# Reading an Interface: A Nanobody Against a DUF4180 Domain Protein

## The target and its site

The target is a DUF4180 domain-containing protein from Pseudonocardia; the sequence shown may be one domain of it. The binder is a nanobody, a single antibody domain that meets its target mainly through three loops, CDR1, CDR2 and CDR3. Every structure and every ranking here comes from computation, not from the bench, and any of them may be mistaken.

Target sequence: MNRVLTLPVDGPVIASEADALGVLGDAFGQQAEQVEIPVQRLDPEFFRLRSGLAGAITQKFAQYGVRLTVVGDVSRWAAEPGPVADWIREANQGAGTLRFTG

Starting nanobody: QVQLVESGGGLVQAGGSLRLSCAASGSVFNIQNMGWYRQAPGKQREVVATSTNEGVPMYADSVKGRFTISRDNDKNTVDLQMNNLKPEDTADYYCRAVIRKTPLGYSDYWGQGTQVTVSS

Folding the sequences together gives this model.
């Protein structure tokens, strides 16, 4: 069992690379290898791939070697055919640093 | 296919030193992070040290000042210099690499591990 930092459902929206770095700082303070972020804590722009937010956030987690799990119901994006659904499916099929549960 | 191969483990007396090395080969473009993790019998695996693709090191509190991580991006290697070793450093040490496979897709790769035993 690896150390996991689980963010509470209630709290500020994570809407920027700077917000992600703050979370990573907390993870380092706890020596966590993985962070669980409730989907409610993510700015909906995260799921609009052209916004660049998903890229910025996931790259920072990968750069610092911390696995990211988005926790909660993502069916509103996963059920819509297109690049977002493909991304969610591919993330969950790999042995990668990003997963979606729910 | 990515393969990580560790070397440098062994038996050492307390206060001694060892240098671990890990080489990544195969489809190893865009390695974002390389690092060392360890697992003692009956314990959870823990991070020891990691290095970003820009060479920024991060260390577990238990090893700060004793261990030094270094990364060579041209050779895709990461080394861990372990000084002033203590019996509590006894563990299997594993190399890990985080590799970007697509613009939004990253994969973890792990070596098979190398044993470090520190005797009192």
């Amino acid at each position: 069992m690896n150390r996991v930092l689980t963010l509470p459902v209630d709290g500020p929206v994570i809407a920027s690379e700077a917000d992600a770095l703050g979370v990573l700082g907390d993870a380092f303070g706890q020596q966590a290898e993985q962070v669980e972020i409730p989907v409610q804590r993510l700015d909906p722009e995260f799921f609009r791939l052209r916004s660049g937010l998903a890229g910025a956030i996931t790259q920072k987690f990968a750069q610092y070697g911390v696995r990211l799990t988005v926790v909660g119901d993502v069916s509103r994006w996963a059920a819509e055919p297109g690049p977002v659904a493909d991304w969610i499916r591919e993330a969950n099929q790999g042995a990668g640093t990003l997963r979606f549960t729910g | 296919q990515v393969q990580l191969v560790e070397s440098g483990g062994g038996l050492v007396q307390a206060g001694g030193s060892l240098r671990l090395s890990c080489a990544a080969s195969g489809s190893v473009f865009n390695i974002q992070n390389m690092g060392w993790y360890r697992q003692a019998p009956g314990k959870q695996r823990e991070v020891v040290a990691t290095s970003t693709n820009e060479g920024v090191p991060m260390y577990a509190d238990s090893v700060k000042g004793r261990f030094t991580i270094s990364r060579d991006n041209d050779k895709n290697t990461v080394d861990l210099q372990m000084n002033n070793l203590k019996p509590e450093d006894t563990a299997d040490y594993y190399c890990r690499a985080v590799i970007r496979k697509t613009p939004l897709g990253y994969s973890d790769y792990w070596g098979q591990g190398t044993q470090v035993t520190v005797s009192s």

Numbering is sequential along each chain shown, not an antibody scheme.

The site on the target combines helix, strand and loop. Helical residues include Phe28, Leu49, Ala54, Thr58, Gln59, Lys60, Ala62, Gln63, Tyr64 and Trp87. Arg67 lies in a strand, while Glu33, Gly65 and the stretch Ala95, Gly96 and Thr97 lie in loops. The surface is therefore mixed: greasy patches, polar side chains, charges of both signs and exposed backbone.

In each section below, mutations are made on the reference, meaning the best design so far. The starting nanobody is the first reference.

## Asn33Asp with Asp108Ser

Asn33, in the binder's CDR1, hydrogen-bonds through its side chain to the backbone of target Gln63 and rests against Gln63 and Gly65. Asp108, in CDR3, pairs backbone to backbone with target Ala95. This variant replaces both binder residues.

It is expected to be a much weaker binder, so the reference stays. Neither new residue can be placed reliably in the model, so the contacts do not explain the drop, and the two mutations cannot be separated.

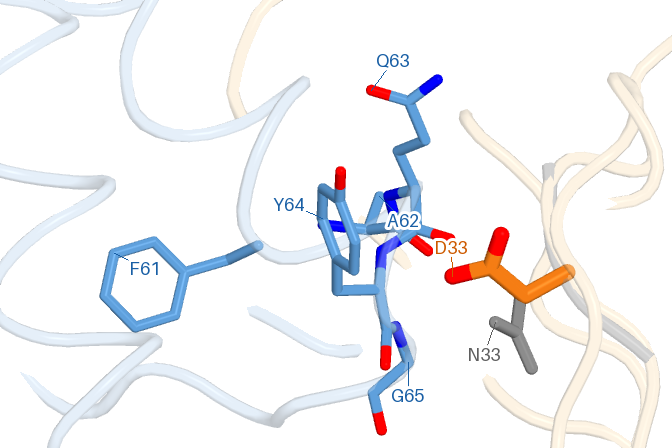
Close-up of Asn33Asp, the variant laid onto the earlier design's pose, with the old side chain gray, the new one orange and target residues Phe61, Ala62, Gln63, Tyr64 and Gly65 blue. In every panel, a dashed line is a polar contact in that particular model; the text follows the consensus of the predictions, so the two can differ.

## Met58Leu

Met58 sits in CDR2 and lies against the aromatic ring of target Phe28. The mutation swaps one hydrophobic side chain for another of similar size.

The variant is predicted to be neutral, and the reference is unchanged. Leu58 keeps Phe28 and also reaches target Tyr64, while the backbone pairing between binder Tyr106 and target Thr97 is lost. The likely reason for the small effect is that both side chains suit a greasy, aromatic patch.

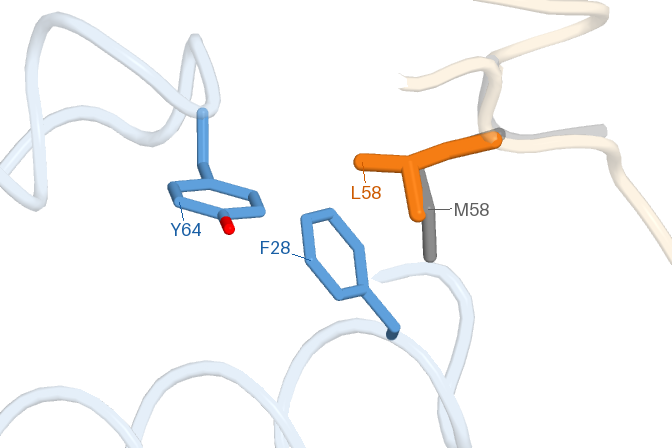
Close-up of Met58Leu with target residues Phe28 and Tyr64.

## Thr52Asn

Thr52, also in CDR2, touches target Gln63 and Tyr64. Asparagine is more polar and carries an amide, like the glutamine it faces.

This variant ranks higher and becomes the new reference. Asn52 stays against Gln63 but gives up Tyr64. Elsewhere, binder Val47 now meets Phe28, and binder Asp108 forms a salt bridge with target Arg67. That attraction between opposite charges may account for part of the predicted gain, though it arises away from the mutated position.

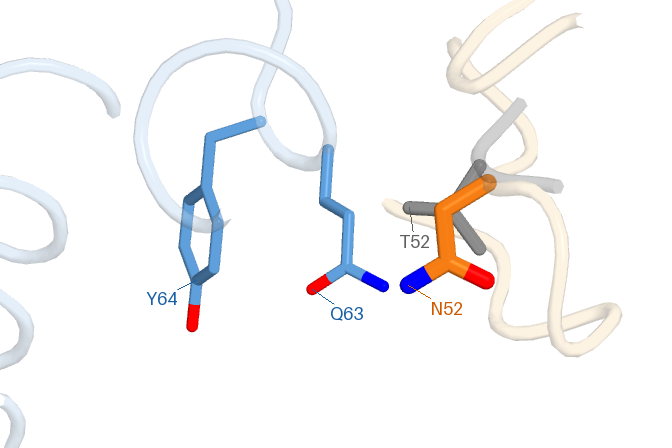
Close-up of Thr52Asn with target residues Gln63 and Tyr64.

## Asp108Glu

In the current reference, Asp108 of CDR3 bridges to target Arg67 and rests against Thr97. Glutamate keeps the negative charge on a side chain one carbon longer.

The mutation is predicted to be beneficial, and the variant is carried forward as the reference. Glu108 holds the salt bridge, adds packing against Arg67, stays beside Thr97 and pairs through its backbone with Ala95. Its neighbor Ser107 now touches Ala95 too, while Tyr106 loses its packing on Thr97. The extra length probably lets the acid engage Arg67 more fully.

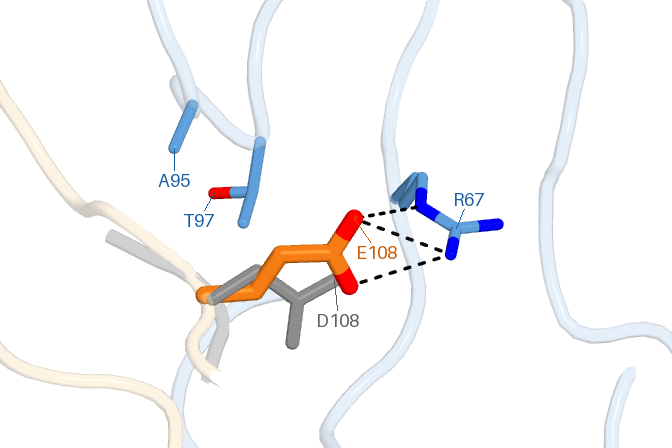
Close-up of Asp108Glu with target residues Arg67, Ala95 and Thr97.

## Asn30Asp with Asn33Thr

Both positions are in CDR1. Asn30 has no steady contact with the target. Asn33 hydrogen-bonds to the backbone of Gln63 and packs against Gln63 and Gly65.

Together, the two mutations give a variant expected to be a stronger binder, and it replaces the reference. Asp30 still makes no steady contact. Thr33 keeps the hydrogen bond and its place beside Gln63, but leaves Gly65. In CDR2, binder Glu54 gains a salt bridge with target Lys60; in the framework, Tyr37 leaves Glu33 and Arg45 loses a hydrogen bond to Asn2. The new charge pair may help, but the credit cannot be divided between the mutations.

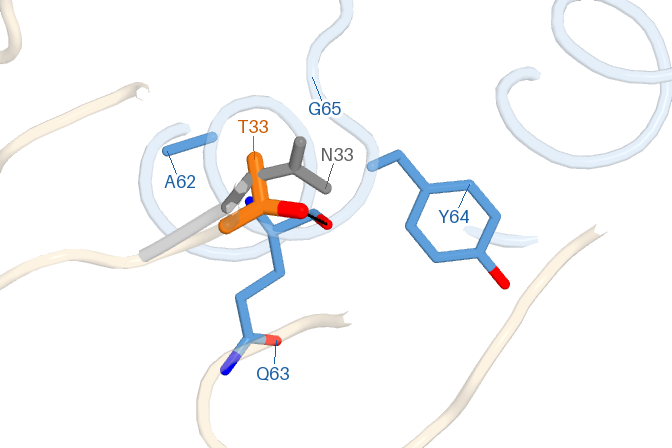
Close-up of Asn33Thr with target residues Ala62, Gln63, Tyr64 and Gly65.

## Thr33Leu with Tyr106Asp

Thr33 has the contacts just described. Tyr106, in CDR3, lies across target Thr58, Gln59 and Ala62, and its backbone hydrogen-bonds with Thr97. One mutation makes CDR1 greasier; the other puts a small acid in place of a large aromatic ring.

The pair ranks lower, and the reference is retained. Leu33 touches Gln63 and Tyr64 but cannot make the side-chain hydrogen bond. Asp106 keeps only Ala62. New hydrogen bonds from binder Arg100 to Thr58 and to the backbone of Gly55 do not offset the predicted loss. Less contact at position 106 is a plausible cause, but the variant does not isolate it.

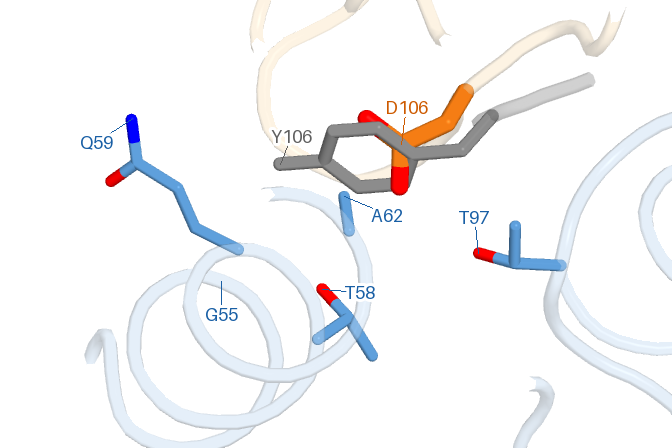
Close-up of Tyr106Asp with target residues Gly55, Thr58, Gln59, Ala62 and Thr97.

## Asn53Arg with Tyr106Ile

Asn53, in CDR2, hydrogen-bonds to target Gln63 and packs against it. Tyr106 is again the aromatic residue over Thr58, Gln59 and Ala62. Here a long, positively charged side chain replaces the first, and a branched aliphatic one the second.

The combination is predicted to be strongly deleterious, and the reference does not change. The model gives no trustworthy placement for either new residue, so there are no contacts from which to argue a cause.

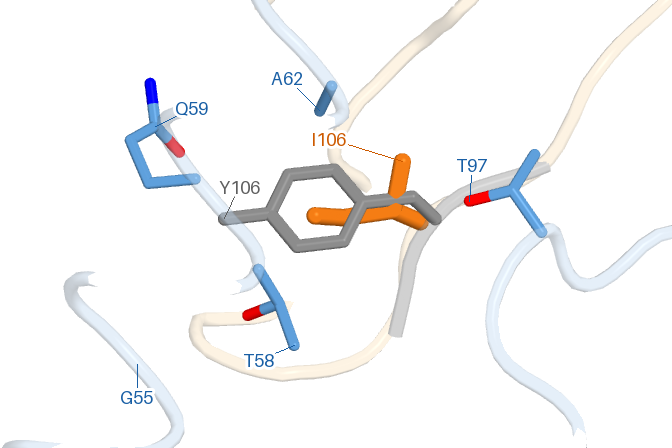
Close-up of Tyr106Ile with target residues Gly55, Thr58, Gln59, Ala62 and Thr97.

## Tyr106Ser

This variant changes Tyr106 alone, cutting the large ring back to a small hydroxyl-bearing side chain.

It ranks far lower, leaving the reference in place. Ser106 keeps the backbone hydrogen bonds with Thr97 but loses its packing on Thr58, Gln59 and Ala62. Binder Arg100 moves onto Gln59, without rescuing the prediction. The inference is that the backbone bonds are not enough here without the bulk of the tyrosine side chain.

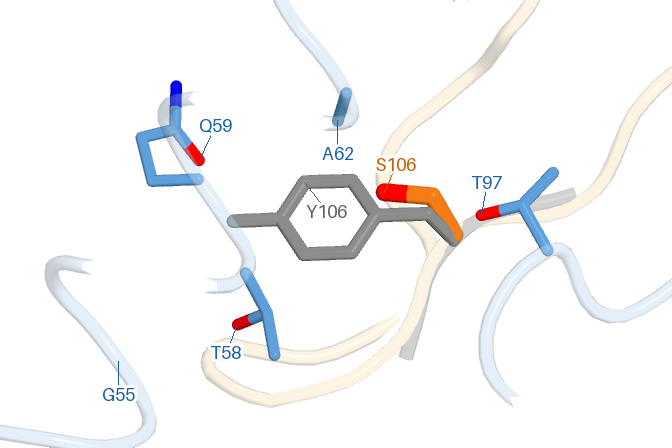
Close-up of Tyr106Ser with target residues Gly55, Thr58, Gln59, Ala62 and Thr97.

## Glu108Thr

Glu108 now makes a salt bridge with Arg67, pairs through its backbone with Ala95 and rests on Thr97. Threonine is shorter and uncharged.

The variant is expected to be a much weaker binder, so the reference holds. Thr108 has no steady contact with the target. The loss spreads: binder Arg45 drops its salt bridge with target Glu33, and binder Leu104 leaves Leu49. Without a negative charge, position 108 cannot answer Arg67, which likely contributes.

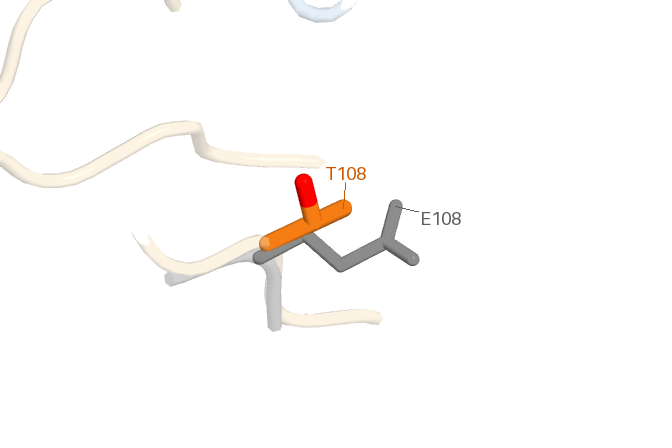
Close-up of Glu108Thr, the old binder laid onto the new pose, with no target residue close enough to be drawn.

## Tyr106Ile alone

The isoleucine seen earlier beside Asn53Arg now stands by itself, replacing Tyr106 and its contacts with Thr58, Gln59, Ala62 and Thr97.

A large predicted loss follows, and the reference remains. Again the new residue has no reliable placement, so the contacts cannot show why. The comparison is still useful: isoleucine at 106 is enough to bring a severe drop, and the effect of Asn53Arg remains unknown.

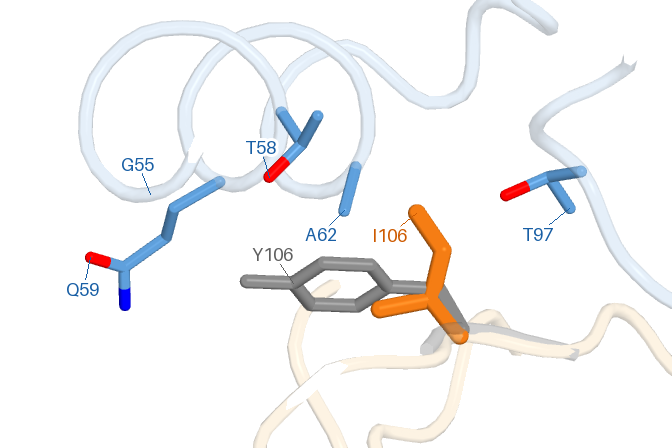
Close-up of Tyr106Ile, the variant laid onto the earlier design's pose, with target residues Gly55, Thr58, Gln59, Ala62 and Thr97.

## Met58Leu on the current reference

Met58 now touches both Phe28 and Tyr64. The same swap as before is made in this newer background.

Once more the mutation is predicted to be neutral, and the reference is kept. Leu58 touches the same two aromatic residues, and binder Arg45 regains a hydrogen bond to Asn2. Similar size and greasiness again offer the simplest explanation.

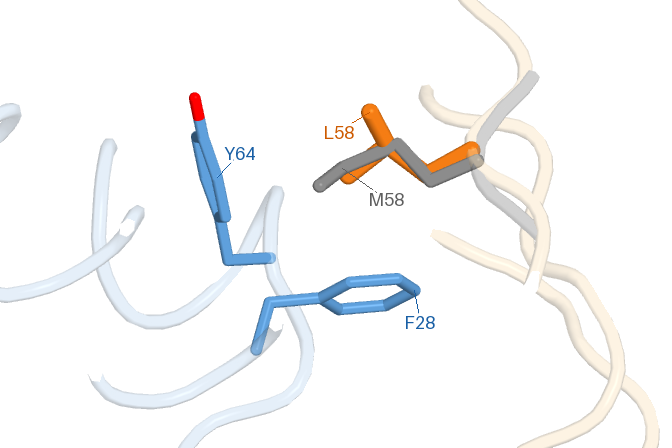
Close-up of Met58Leu with target residues Phe28 and Tyr64.

## Thr50Arg with Tyr106Trp

Thr50, in CDR2, has only marginal contact with Phe28. Tyr106 makes its usual contacts. The variant places a long, charged side chain at 50 and a larger aromatic one at 106.

It ranks far below the reference, which stands. Arg50 hydrogen-bonds to the backbone of Tyr64, and Trp106 still covers Thr58, Gln59 and Ala62, with part of its backbone bonding to Thr97 retained. Binder Arg45, however, loses its salt bridge with Glu33. That lost charge pair may matter, but neither mutation can be blamed separately.

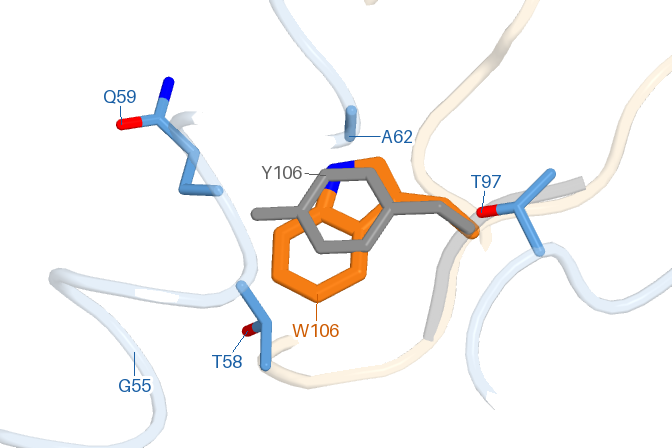
Close-up of Tyr106Trp with target residues Gly55, Thr58, Gln59, Ala62 and Thr97.

## Tyr106Val

Here Tyr106 alone gives way to valine, a small, branched, greasy side chain.

The mutation is predicted to be severely deleterious, and the reference survives. Val106 touches only Ala62; Thr58, Gln59 and the backbone bonds to Thr97 are gone. The Glu54 to Lys60 salt bridge also disappears, as does Leu104's contact with Leu49. Valine is probably too small to cover the surface that tyrosine does.

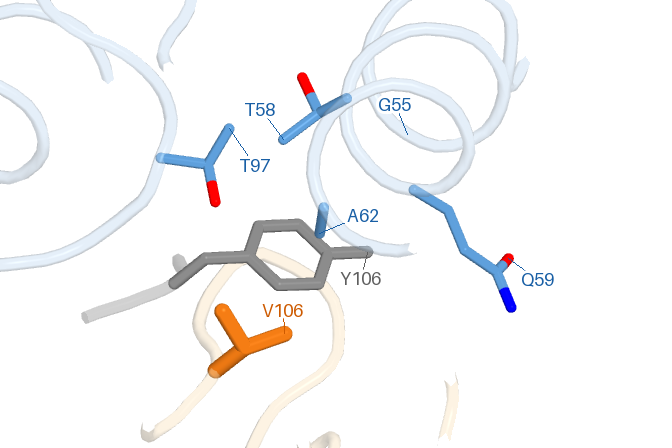
Close-up of Tyr106Val with target residues Gly55, Thr58, Gln59, Ala62 and Thr97.

## Leu104Thr with Glu108Met

Leu104, in CDR3, nestles among target Leu49, Ala54 and Trp87. Glu108 holds Arg67, Ala95 and Thr97. One mutation brings polarity to a greasy spot; the other removes a charge.

The variant is expected to bind far more weakly, and the reference is not replaced. Thr104 keeps Ala54 and Trp87, adding a hydrogen bond to Trp87, but loses Leu49. Met108 packs against Arg67 and Thr97 without the salt bridge or the pairing with Ala95. Losing the charge attraction is a likely factor, though the share of each mutation is unknown.

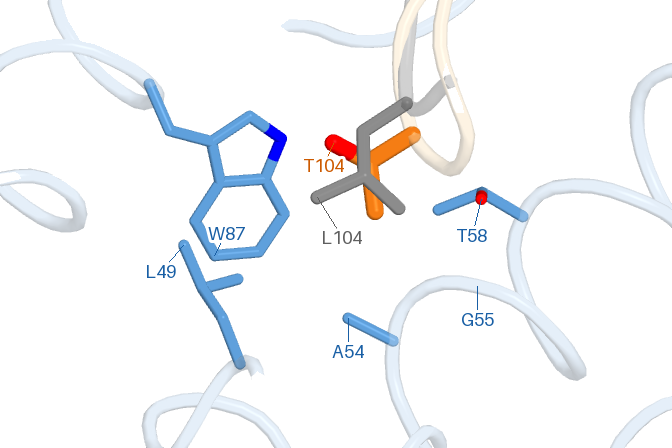
Close-up of Leu104Thr with target residues Leu49, Ala54, Gly55, Thr58 and Trp87.

## Asn52Leu with Leu104Phe

Asn52 rests against Gln63, and Leu104 occupies the pocket just described. Both become hydrophobic residues of a different shape: leucine at 52, phenylalanine at 104.

A steep predicted fall results, and the reference persists. Leu52 shifts to Tyr64, while Phe104 touches Leu49, Gly55 and Trp87 but not Ala54. Asn53 loses its hydrogen bond to Gln63, and Glu54 its salt bridge with Lys60. These lost polar contacts may explain some of the fall; which mutation causes them is unclear.

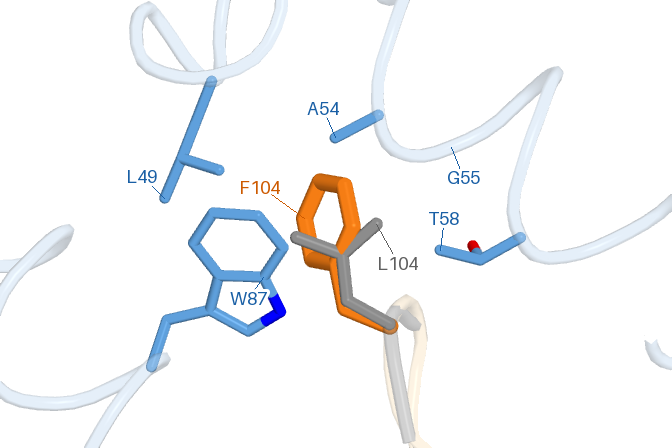
Close-up of Leu104Phe with target residues Leu49, Ala54, Gly55, Thr58 and Trp87.

## Glu54Asn

Glu54, in CDR2, has one steady interaction, its salt bridge with target Lys60. Asparagine is similarly polar but neutral.

This variant ranks lower, though not drastically, and the reference stays. Asn54 makes no steady contact, and no other listed contact changes. The loss of opposite-charge attraction to Lys60 is the natural inference.

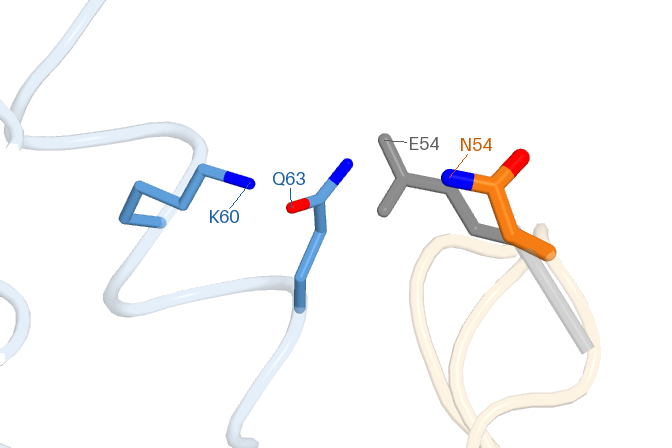
Close-up of Glu54Asn with target residues Lys60 and Gln63.

## Glu108Ile

Glu108 is replaced by isoleucine, which is greasy and uncharged, in the spot facing Arg67, Ala95 and Thr97.

The result is a weaker predicted binder, and the reference is kept. Ile108 packs against Arg67, Gly96 and Thr97, yet the salt bridge and the backbone pairing with Ala95 are both lost. Packing alone apparently does not make up for the missing charge.

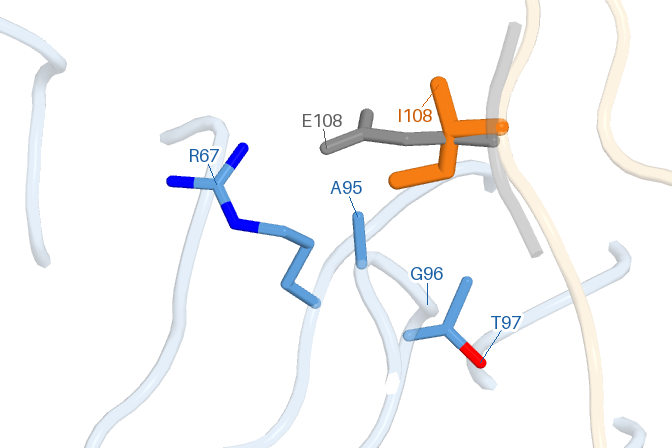
Close-up of Glu108Ile with target residues Arg67, Ala95, Gly96 and Thr97.

## Asn52Ser with Leu104Gly

Asn52 lies against Gln63, and Leu104 against Leu49, Ala54 and Trp87. Serine shortens the first side chain; glycine removes the second altogether.

The pair is predicted to be strongly deleterious, so the reference is unchanged. Ser52 still touches Gln63. Gly104 retains only a hydrogen bond from its backbone to Trp87. The missing hydrophobic side chain at 104 is a reasonable suspect, but Asn52Ser may also contribute.

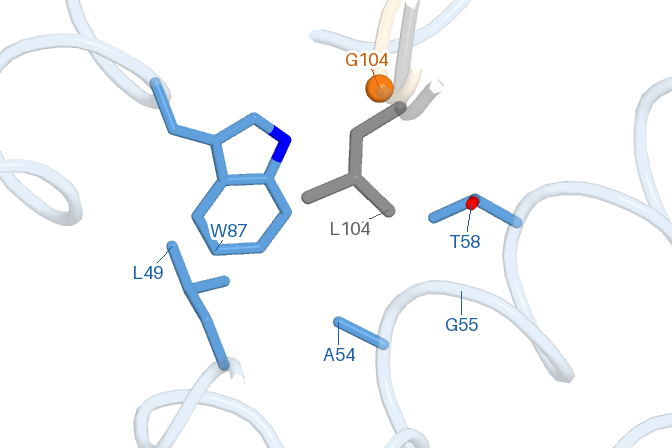
Close-up of Leu104Gly with target residues Leu49, Ala54, Gly55, Thr58 and Trp87.

## The best design

The best design is the variant that introduced Asn30Asp with Asn33Thr, on top of Thr52Asn and Asp108Glu. It is expected to be a far stronger binder than the starting nanobody.

Final nanobody: QVQLVESGGGLVQAGGSLRLSCAASGSVFDIQTMGWYRQAPGKQREVVATSNNEGVPMYADSVKGRFTISRDNDKNTVDLQMNNLKPEDTADYYCRAVIRKTPLGYSEYWGQGTQVTVSS

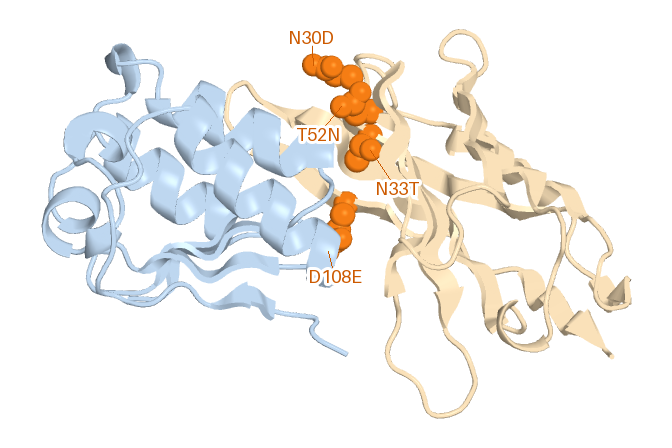
The whole final complex, target pale blue and binder pale orange, with the side chains that differ from the start shown as orange spheres.

## What this target wants from a binder

The predictions favor a large aromatic side chain at binder position 106, over Thr58, Gln59 and Ala62. Tyrosine is the best residue seen there: serine, valine and isoleucine each bring a large drop alone. Aspartate and tryptophan also rank lower, but only alongside other mutations.

Position 108 calls for an acid facing Arg67, with glutamate preferred to aspartate. Threonine and isoleucine lose ground on their own, so an uncharged residue is best avoided. Position 54 likewise favors a negative charge, opposite Lys60.

Position 58 needs a hydrophobic side chain against Phe28 and Tyr64, and methionine and leucine serve equally well. Leucine at 104 suits the greasy pocket of Leu49, Ala54 and Trp87, but its replacements all came with a second mutation, so that lesson is tentative.

Near Gln63, the predictions favor asparagine over threonine at 52. Threonine at 33 belongs to the best design, though its own share of the gain is unproven. The broad lesson is to match each patch in kind: acids for the target's basic residues, an aromatic ring over the helix, and greasy side chains only where the surface is greasy.